Side-chain recognition between a minibinder and HesB

The target was the Fe-S cluster assembly protein HesB, used as this sequence: MLTLTENASTIIKTITGSGEESETSGLRISSETSDSPDLSVAAAGGPEPSDQVIEEGGARVFLEENAAVTLDDKVLDAQVDSSGAVQFTLIQQAS

The starting design was a helical minibinder of 74 residues: SMSMLEILAIFARFKMIFNSVGGSLEKFEEAIKKEFRGKLKKVKKAMEELKKELKGTDQEEMVDIILKILEKNN

A model of the two together, with the target as the first chain:
Amino acid sequence: MLTLTENASTIIKTITGSGEESETSGLRISSETSDSPDLSVAAAGGPEPSDQVIEEGGARVFLEENAAVTLDDKVLDAQVDSSGAVQFTLIQQAS
Amino acid sequence: SMSMLEILAIFARFKMIFNSVGGSLEKFEEAIKKEFRGKLKKVKKAMEELKKELKGTDQEEMVDIILKILEKNN
């Protein structure tokens, strides 16, 4: 199961908003196929019906079925640079 | 006090809002007031700290725009 660093949790809960949907919003990660390394990331008001929901450190991450397979053995990290751009990094979980 | 990570995450959120309203300063101000209602003083302090870190960079202008809005509405 995908896990989050403390940095990723902090960044995700901040950038997915404090508006009316703040209690259900999160970061949605999707992929066209489980074989593709290409992942799409977007803020979402809530999960889709088949999404895996990960709640950690006050952050919510919604994994589309293919992304859930791809990310099962990963740790999600995040940073924000001085221009305000968010950068996500995947780290292999220790086995 | 807020960590630099939290401060930068708030800056990222401001930029996301600015882009979502197509760069309209009027709509940006309204969106900020709505999103950060009850938090404007805290967020203003965060942007003041960020300005010190970004002084002399091309990002300083955006921080100054944000501070003007936050000052006007405190």

The site comprised a target helix bearing Asn7, Thr10, Ile11, Thr14 and Ile15, the following loop from Gly17 to Glu21, and the strands and turn from Val80 to Val86. On the binder's first helix, Leu5, Ala9, Arg13 and Met16 faced the target helix, while Leu8, Phe11, Ala12 and Lys15 faced the strands and turn. Binder Glu35 reached the loop, and binder Leu54 and Gln59 rested on the turn.

All structures here, and every gain or loss of binding, were computed rather than measured. Each variant was made from, and compared with, the best design up to that point, called the baseline.

With L5E+E35R, computed binding went down sharply. Binder Leu5 had lain against target Asn7, Thr10 and Ile11, and binder Glu35 had hydrogen-bonded to the backbone of target Ser18. The variant had no reliable placement on the target. A carboxylate beside an isoleucine may have been costly to strip of water, but the charge reversal at binder position 35 could also have contributed.

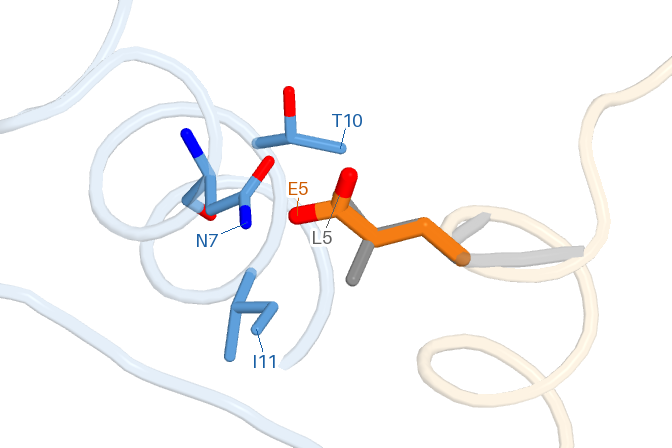
The L5E edit, overlaid on the baseline pose, with the old side chain gray, the new one orange and target Asn7, Thr10 and Ile11 blue. Each close-up shows one of several predicted models, with close polar atoms joined by dashes; the discussion ignores those that don't recur across predictions.

E35Q+N74I sent computed binding up. Binder Gln35 gave up the bond to target Ser18 and only grazed target Glu21, while binder residue 74 made no lasting contact in either form. Binder Arg13 moved its backbone hydrogen bond from target Ile15 to Thr14, and binder Arg13 and Lys39 gained salt bridges to target Glu21 and Glu20, respectively. Removing a negative charge near this acidic loop plausibly helped, although neither edit was tested alone. Both entered the baseline.

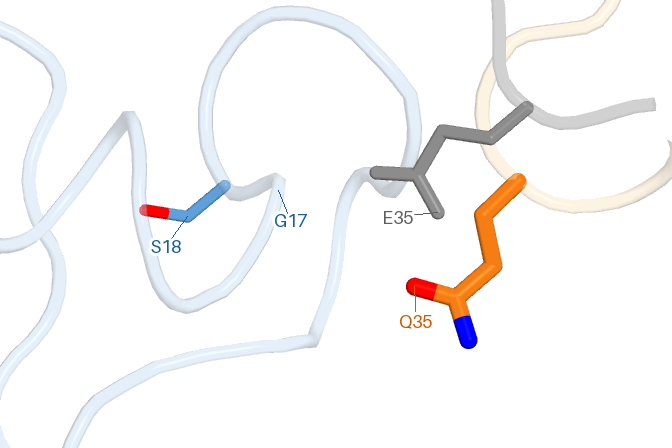
The E35Q edit beside target Gly17 and Ser18.

Computed binding went far down with F11S+M16T. Binder Phe11 had covered target Ser83 and Gly84, and binder Met16 had leaned on target Ile15. No dependable complex was predicted afterward, perhaps because two short polar side chains could not replace that nonpolar surface.

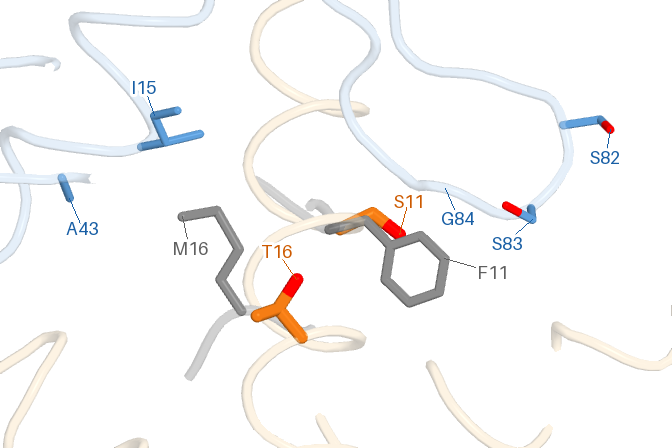
The F11S and M16T edits with target Ile15, Ala43, Ser82, Ser83 and Gly84.

The variant A12Y+L54Y took computed binding steeply down and left the binder's position uncertain. Binder Ala12 had sat against target Gly84, and binder Leu54 against target Ser82. An alanine facing a glycine allows a close approach that may leave no room for tyrosine, though either edit could have been responsible.

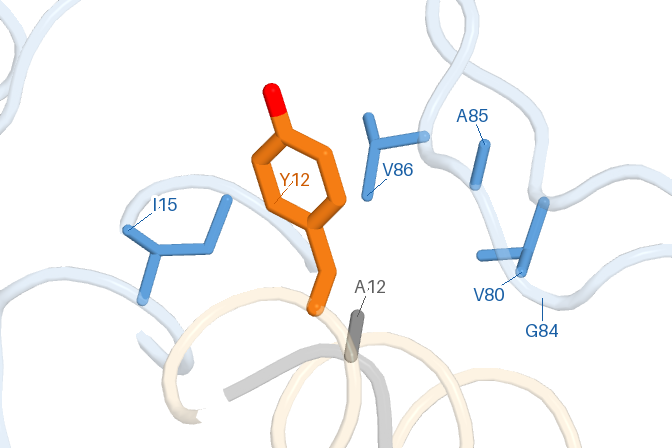
The A12Y edit among target Ile15, Val80, Gly84, Ala85 and Val86.

For L5Y+K39E, computed binding went down by a large margin. Binder Leu5 had fitted against the target helix, and binder Lys39 had paired with target Glu20 and Glu21. The new contacts could not be assigned, but crowding by the ring and repulsion between glutamates were both reasonable explanations.

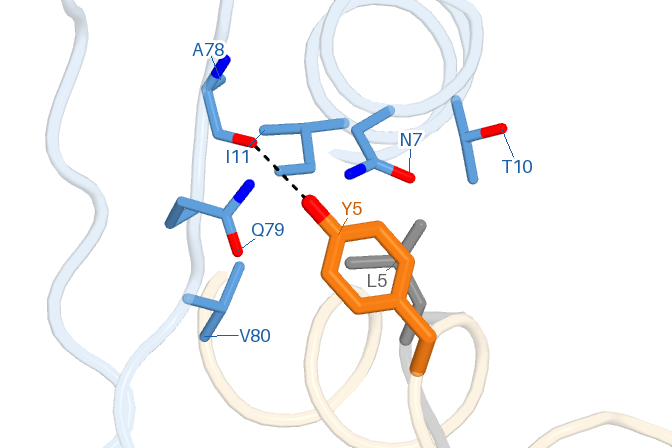
The L5Y edit near target Asn7, Thr10, Ile11 and Val80.

L54F alone drove computed binding far down. The contact of binder Leu54 with target Ser82 gave way to a complex too uncertain to interpret. So modest a contact did not explain so large a loss, and the leucine may also have supported the binder's own helices.

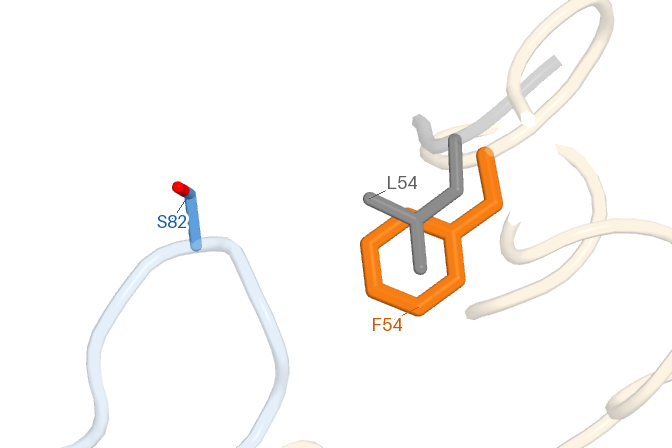
The L54F edit next to target Ser82.

Under Q35Y+K39Y, computed binding went down heavily. Binder residue 35, formerly just brushing target Glu21, now made a backbone-to-backbone hydrogen bond with target Gly19, and binder Arg13 regained its bond to the backbone of target Ile15. However, binder Tyr39 offered nothing in place of the lysine's salt bridges, and binder Leu54 left target Ser82. The new bonds apparently did not repay those losses.

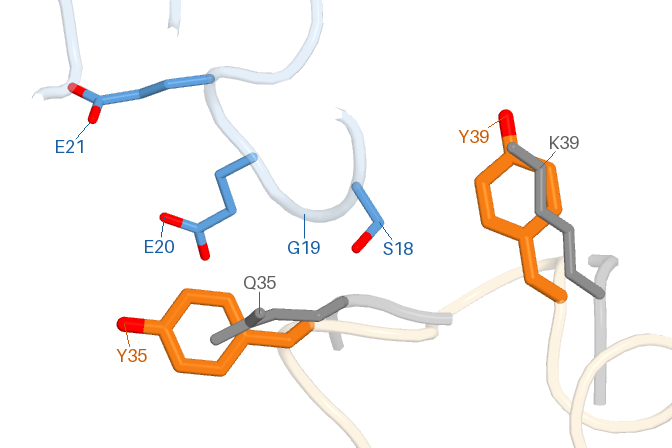
The K39Y and Q35Y edits along target Ser18, Gly19, Glu20 and Glu21.

A9L+F11H+A12H+Q35Y brought computed binding down sharply, with no trustworthy bound arrangement. Binder Ala9 had nestled against target Ile11 and Thr14, and binder Phe11 and Ala12 had both met target Gly84. Enlarging the alanines may have held the helix away from the site, but that effect could not be separated from the other edits.

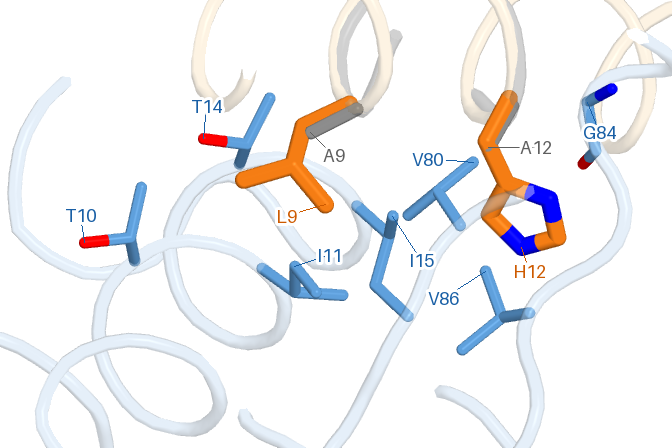
The A9L and A12H edits, overlaid on the baseline pose, with target Ile11, Thr14, Val80 and Gly84.

Computed binding went a long way down with L5K+L54V, and no clear binding geometry emerged. Lysine put a charge where binder Leu5 had met target Asn7, Thr10 and Ile11, while valine shortened the side chain that had reached target Ser82. Either could have spoiled the packing.

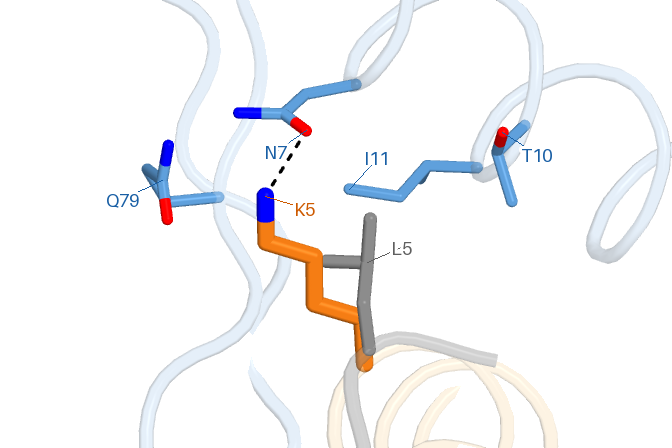
The L5K edit with target Asn7, Thr10, Ile11 and Gln79.

The single edit M16W sent computed binding steeply down. Binder Trp16 kept the methionine's contact with target Ile15 and added target Leu27 and Ala43, but binder Lys39 lost its salt bridge to target Glu20. The contacts did not fully account for the drop. The bulky indole may have gained its extra reach at the expense of the fit elsewhere.

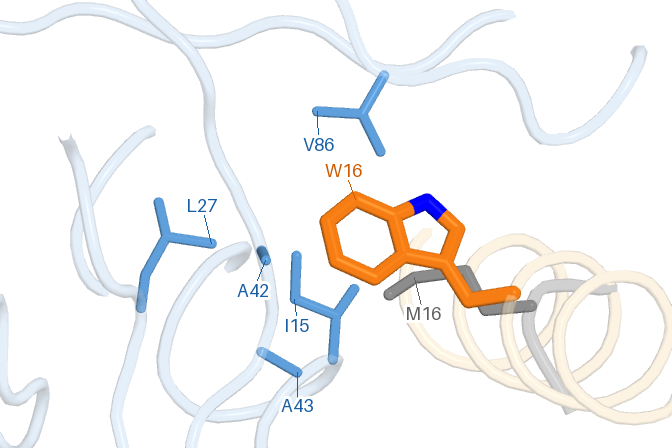
The M16W edit among target Ile15, Leu27, Ala42, Ala43 and Val86.

The single edit I10L sent computed binding up. Binder Ile10 had scarcely reached target Thr14, whereas Leu10 settled against it. The two side chains are isomers, but leucine branches farther from the backbone and generally suits a helix better, so improved packing or a steadier helix could explain the gain. The edit was carried forward.

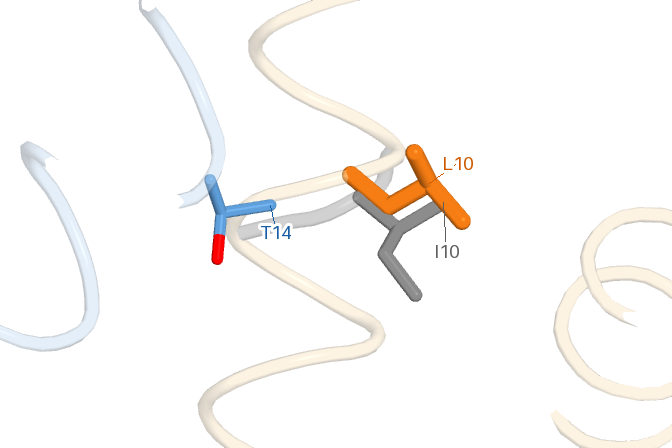
The I10L edit opposite target Thr14.

With F18W+Q35R+K39R+M62F, computed binding went down. Binder Arg35 lay more fully against target Glu21 than the glutamine had, and binder Arg39 preserved the salt bridges to target Glu20 and Glu21, but binder Lys15 lost its packing against target Ser83. Binder residues 18 and 62 had no persistent target contact before or after, so any harm from their larger side chains was presumably indirect.

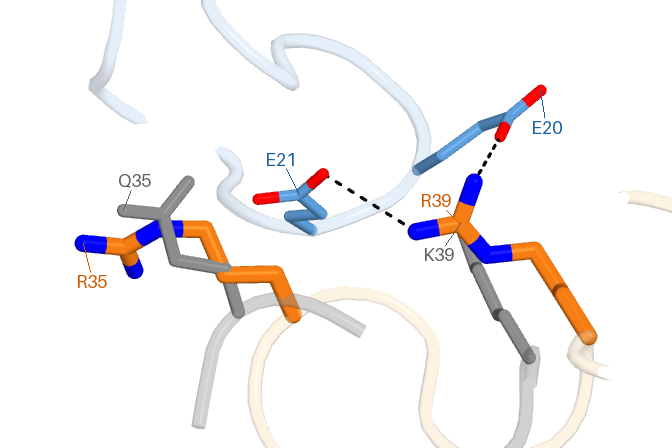
The K39R and Q35R edits beside target Glu20 and Glu21.

F11H+R13Y+K15L+Q35K pushed computed binding far down, and the binder could not be placed with confidence. Binder Arg13 had combined a hydrogen bond to the backbone of target Thr14, packing on Ile15 and a salt bridge with Glu21. Binder Lys15 had bonded to the backbone of target Ser83. Tyrosine lacks the charge and leucine the side-chain donor for those roles, which may explain part of the loss.

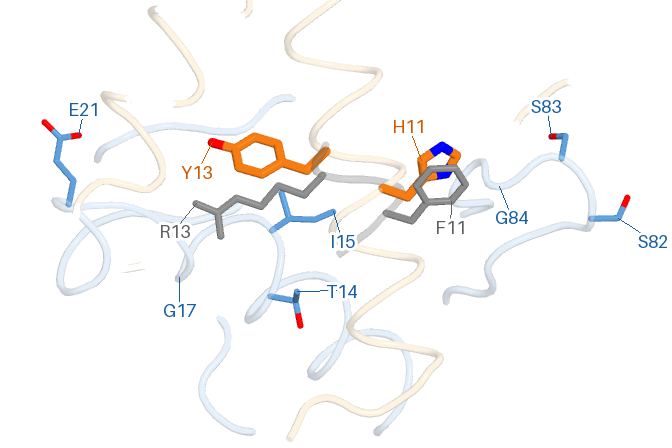
The R13Y and F11H edits with target Thr14, Ile15, Glu21, Ser83 and Gly84.

For R13V+M16F+L54S+Q59S, computed binding went down greatly, leaving the new contacts unresolved. Binder Arg13 and Met16 had shared target Ile15, while binder Leu54 and Gln59 had touched target Ser82 and Ser83, respectively. Both sides of the interface were altered at once, so no single cause could be identified.

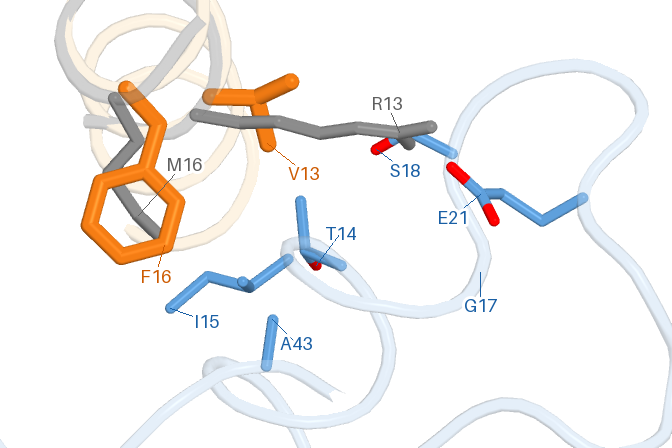
The R13V and M16F edits near target Thr14, Ile15, Glu21 and Ala43.

Computed binding went up with L5V+Q35E+K39R+Q59S, which became the baseline. Binder Val5 retained the leucine's partners. The restored binder Glu35 hydrogen-bonded to the backbone and side chain of target Ser18, and binder Arg39 bonded to that serine in place of the lysine's salt bridges. Binder Ser59 exchanged packing on target Ser83 for a bond to the backbone of Ser82.

Other contacts shifted too. Binder Arg13 moved its hydrogen bond from target Thr14 back to Ile15 and ceded target Glu21 to binder Lys34. Binder Glu6 met target Thr10, and binder Ala12 lost touch with target Gly84. No edit could be credited alone, but gains had now accompanied both removing and restoring binder Glu35, suggesting that its value depended on its neighbors.

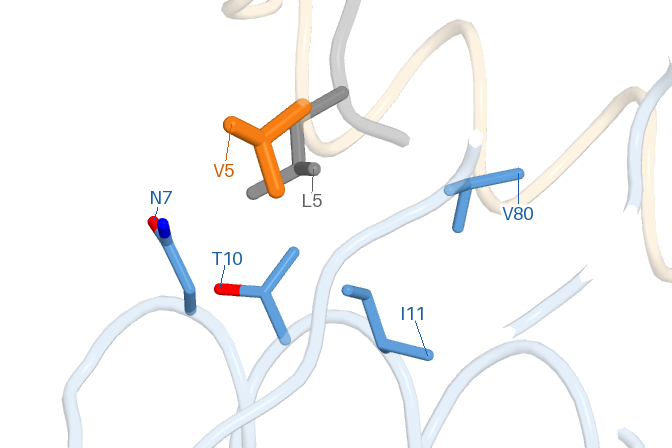
The L5V edit with target Asn7, Thr10, Ile11 and Val80.

After E6D+L8I, computed binding went down sharply, and the model gave no settled orientation. Binder Glu6 had rested on target Thr10, and binder Leu8 on target Val80. Both edits preserved chemical class, but aspartate is shorter and less favorable in a helix, and isoleucine branches closer to the backbone. Reach or shape may therefore have mattered.

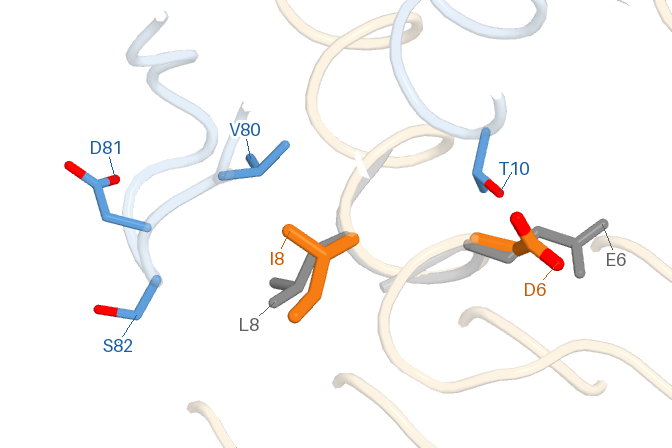
The L8I and E6D edits, overlaid on the baseline pose, with target Thr10, Val80, Asp81 and Ser82.

E35R+L54Y took computed binding far down. Binder Arg35 traded the hydrogen bonds to target Ser18 for a salt bridge with Glu21, and binder Tyr54 stayed on target Ser82 and bonded to its backbone. Binder Arg13 also gained a bridge to target Glu21, among other new contacts, but binder Lys34 lost its own. Binder Arg39 released target Ser18, and binder Phe11 left target Ser83. The displaced interactions seem to have been worth more than their replacements.

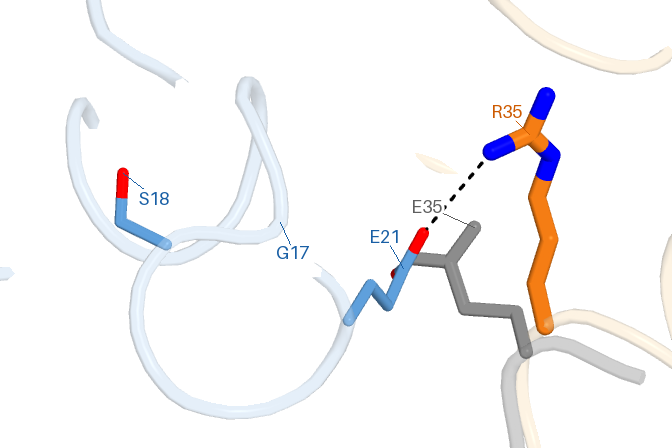
The E35R edit beside target Gly17, Ser18 and Glu21.

With L8F+A9R+F11M+F36S, computed binding went down steeply, and no credible complex remained. Binder Leu8, Ala9 and Phe11 had all packed against the target, while binder Phe36 had only skimmed target Ser18. An arginine in the alanine's space beside target Ile11 and Thr14 was one plausible difficulty among several.

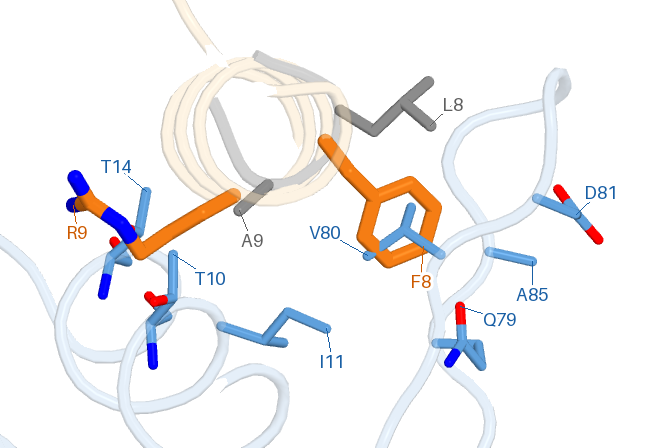
The A9R and L8F edits, overlaid on the baseline pose, with target Thr10, Ile11, Thr14 and Val80.

The best design overall came from the L5V+Q35E+K39R+Q59S variant. It differed from the start by L5V+I10L+K39R+Q59S+N74I, its computed binding was far higher, and its interface was predicted with confidence.

Its sequence was: SMSMVEILALFARFKMIFNSVGGSLEKFEEAIKKEFRGRLKKVKKAMEELKKELKGTDSEEMVDIILKILEKNI

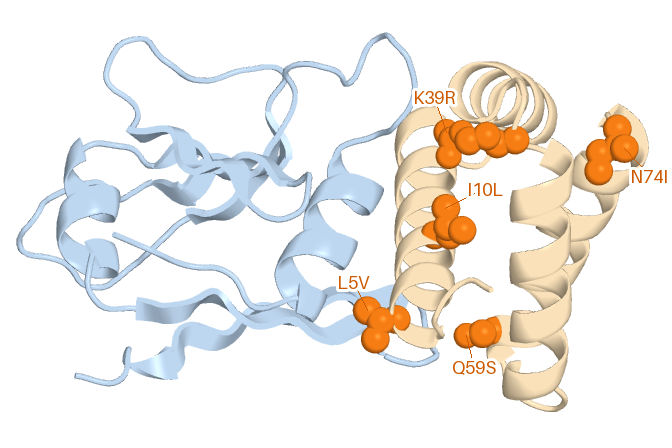
The whole final complex, with the target pale blue, the binder pale orange and side chains that differ from the start as orange spheres.

The predictions favored a binder whose first helix carried the interface through closely fitted, mostly nonpolar side chains. Facing the target helix, this meant valine or leucine at binder position 5, alanine at 9, leucine at 10 and methionine at 16, with Leu10 the only gain traced to a single edit. Facing the target's strands and turn, it meant binder Leu8, Phe11 and a small residue at 12, supported by Leu54 from the third helix.

Around that surface, the predictions favored specific polar partners. Binder Arg13, Lys15 and Ser59 bonded to the target backbone at Ile15, Ser83 and Ser82, respectively, binder Glu35 and Arg39 shared target Ser18, and binder Lys34 paired with target Glu21. The clearest things to avoid in the binder were tryptophan at 16 and phenylalanine at 54, each tested alone. Combined edits also argued, less directly, against charge or a ring at 5, bulk at 9 or 12, a basic or aromatic residue at 35, loss of the positive charge at 39, and replacement of Leu8, Phe11 or Arg13.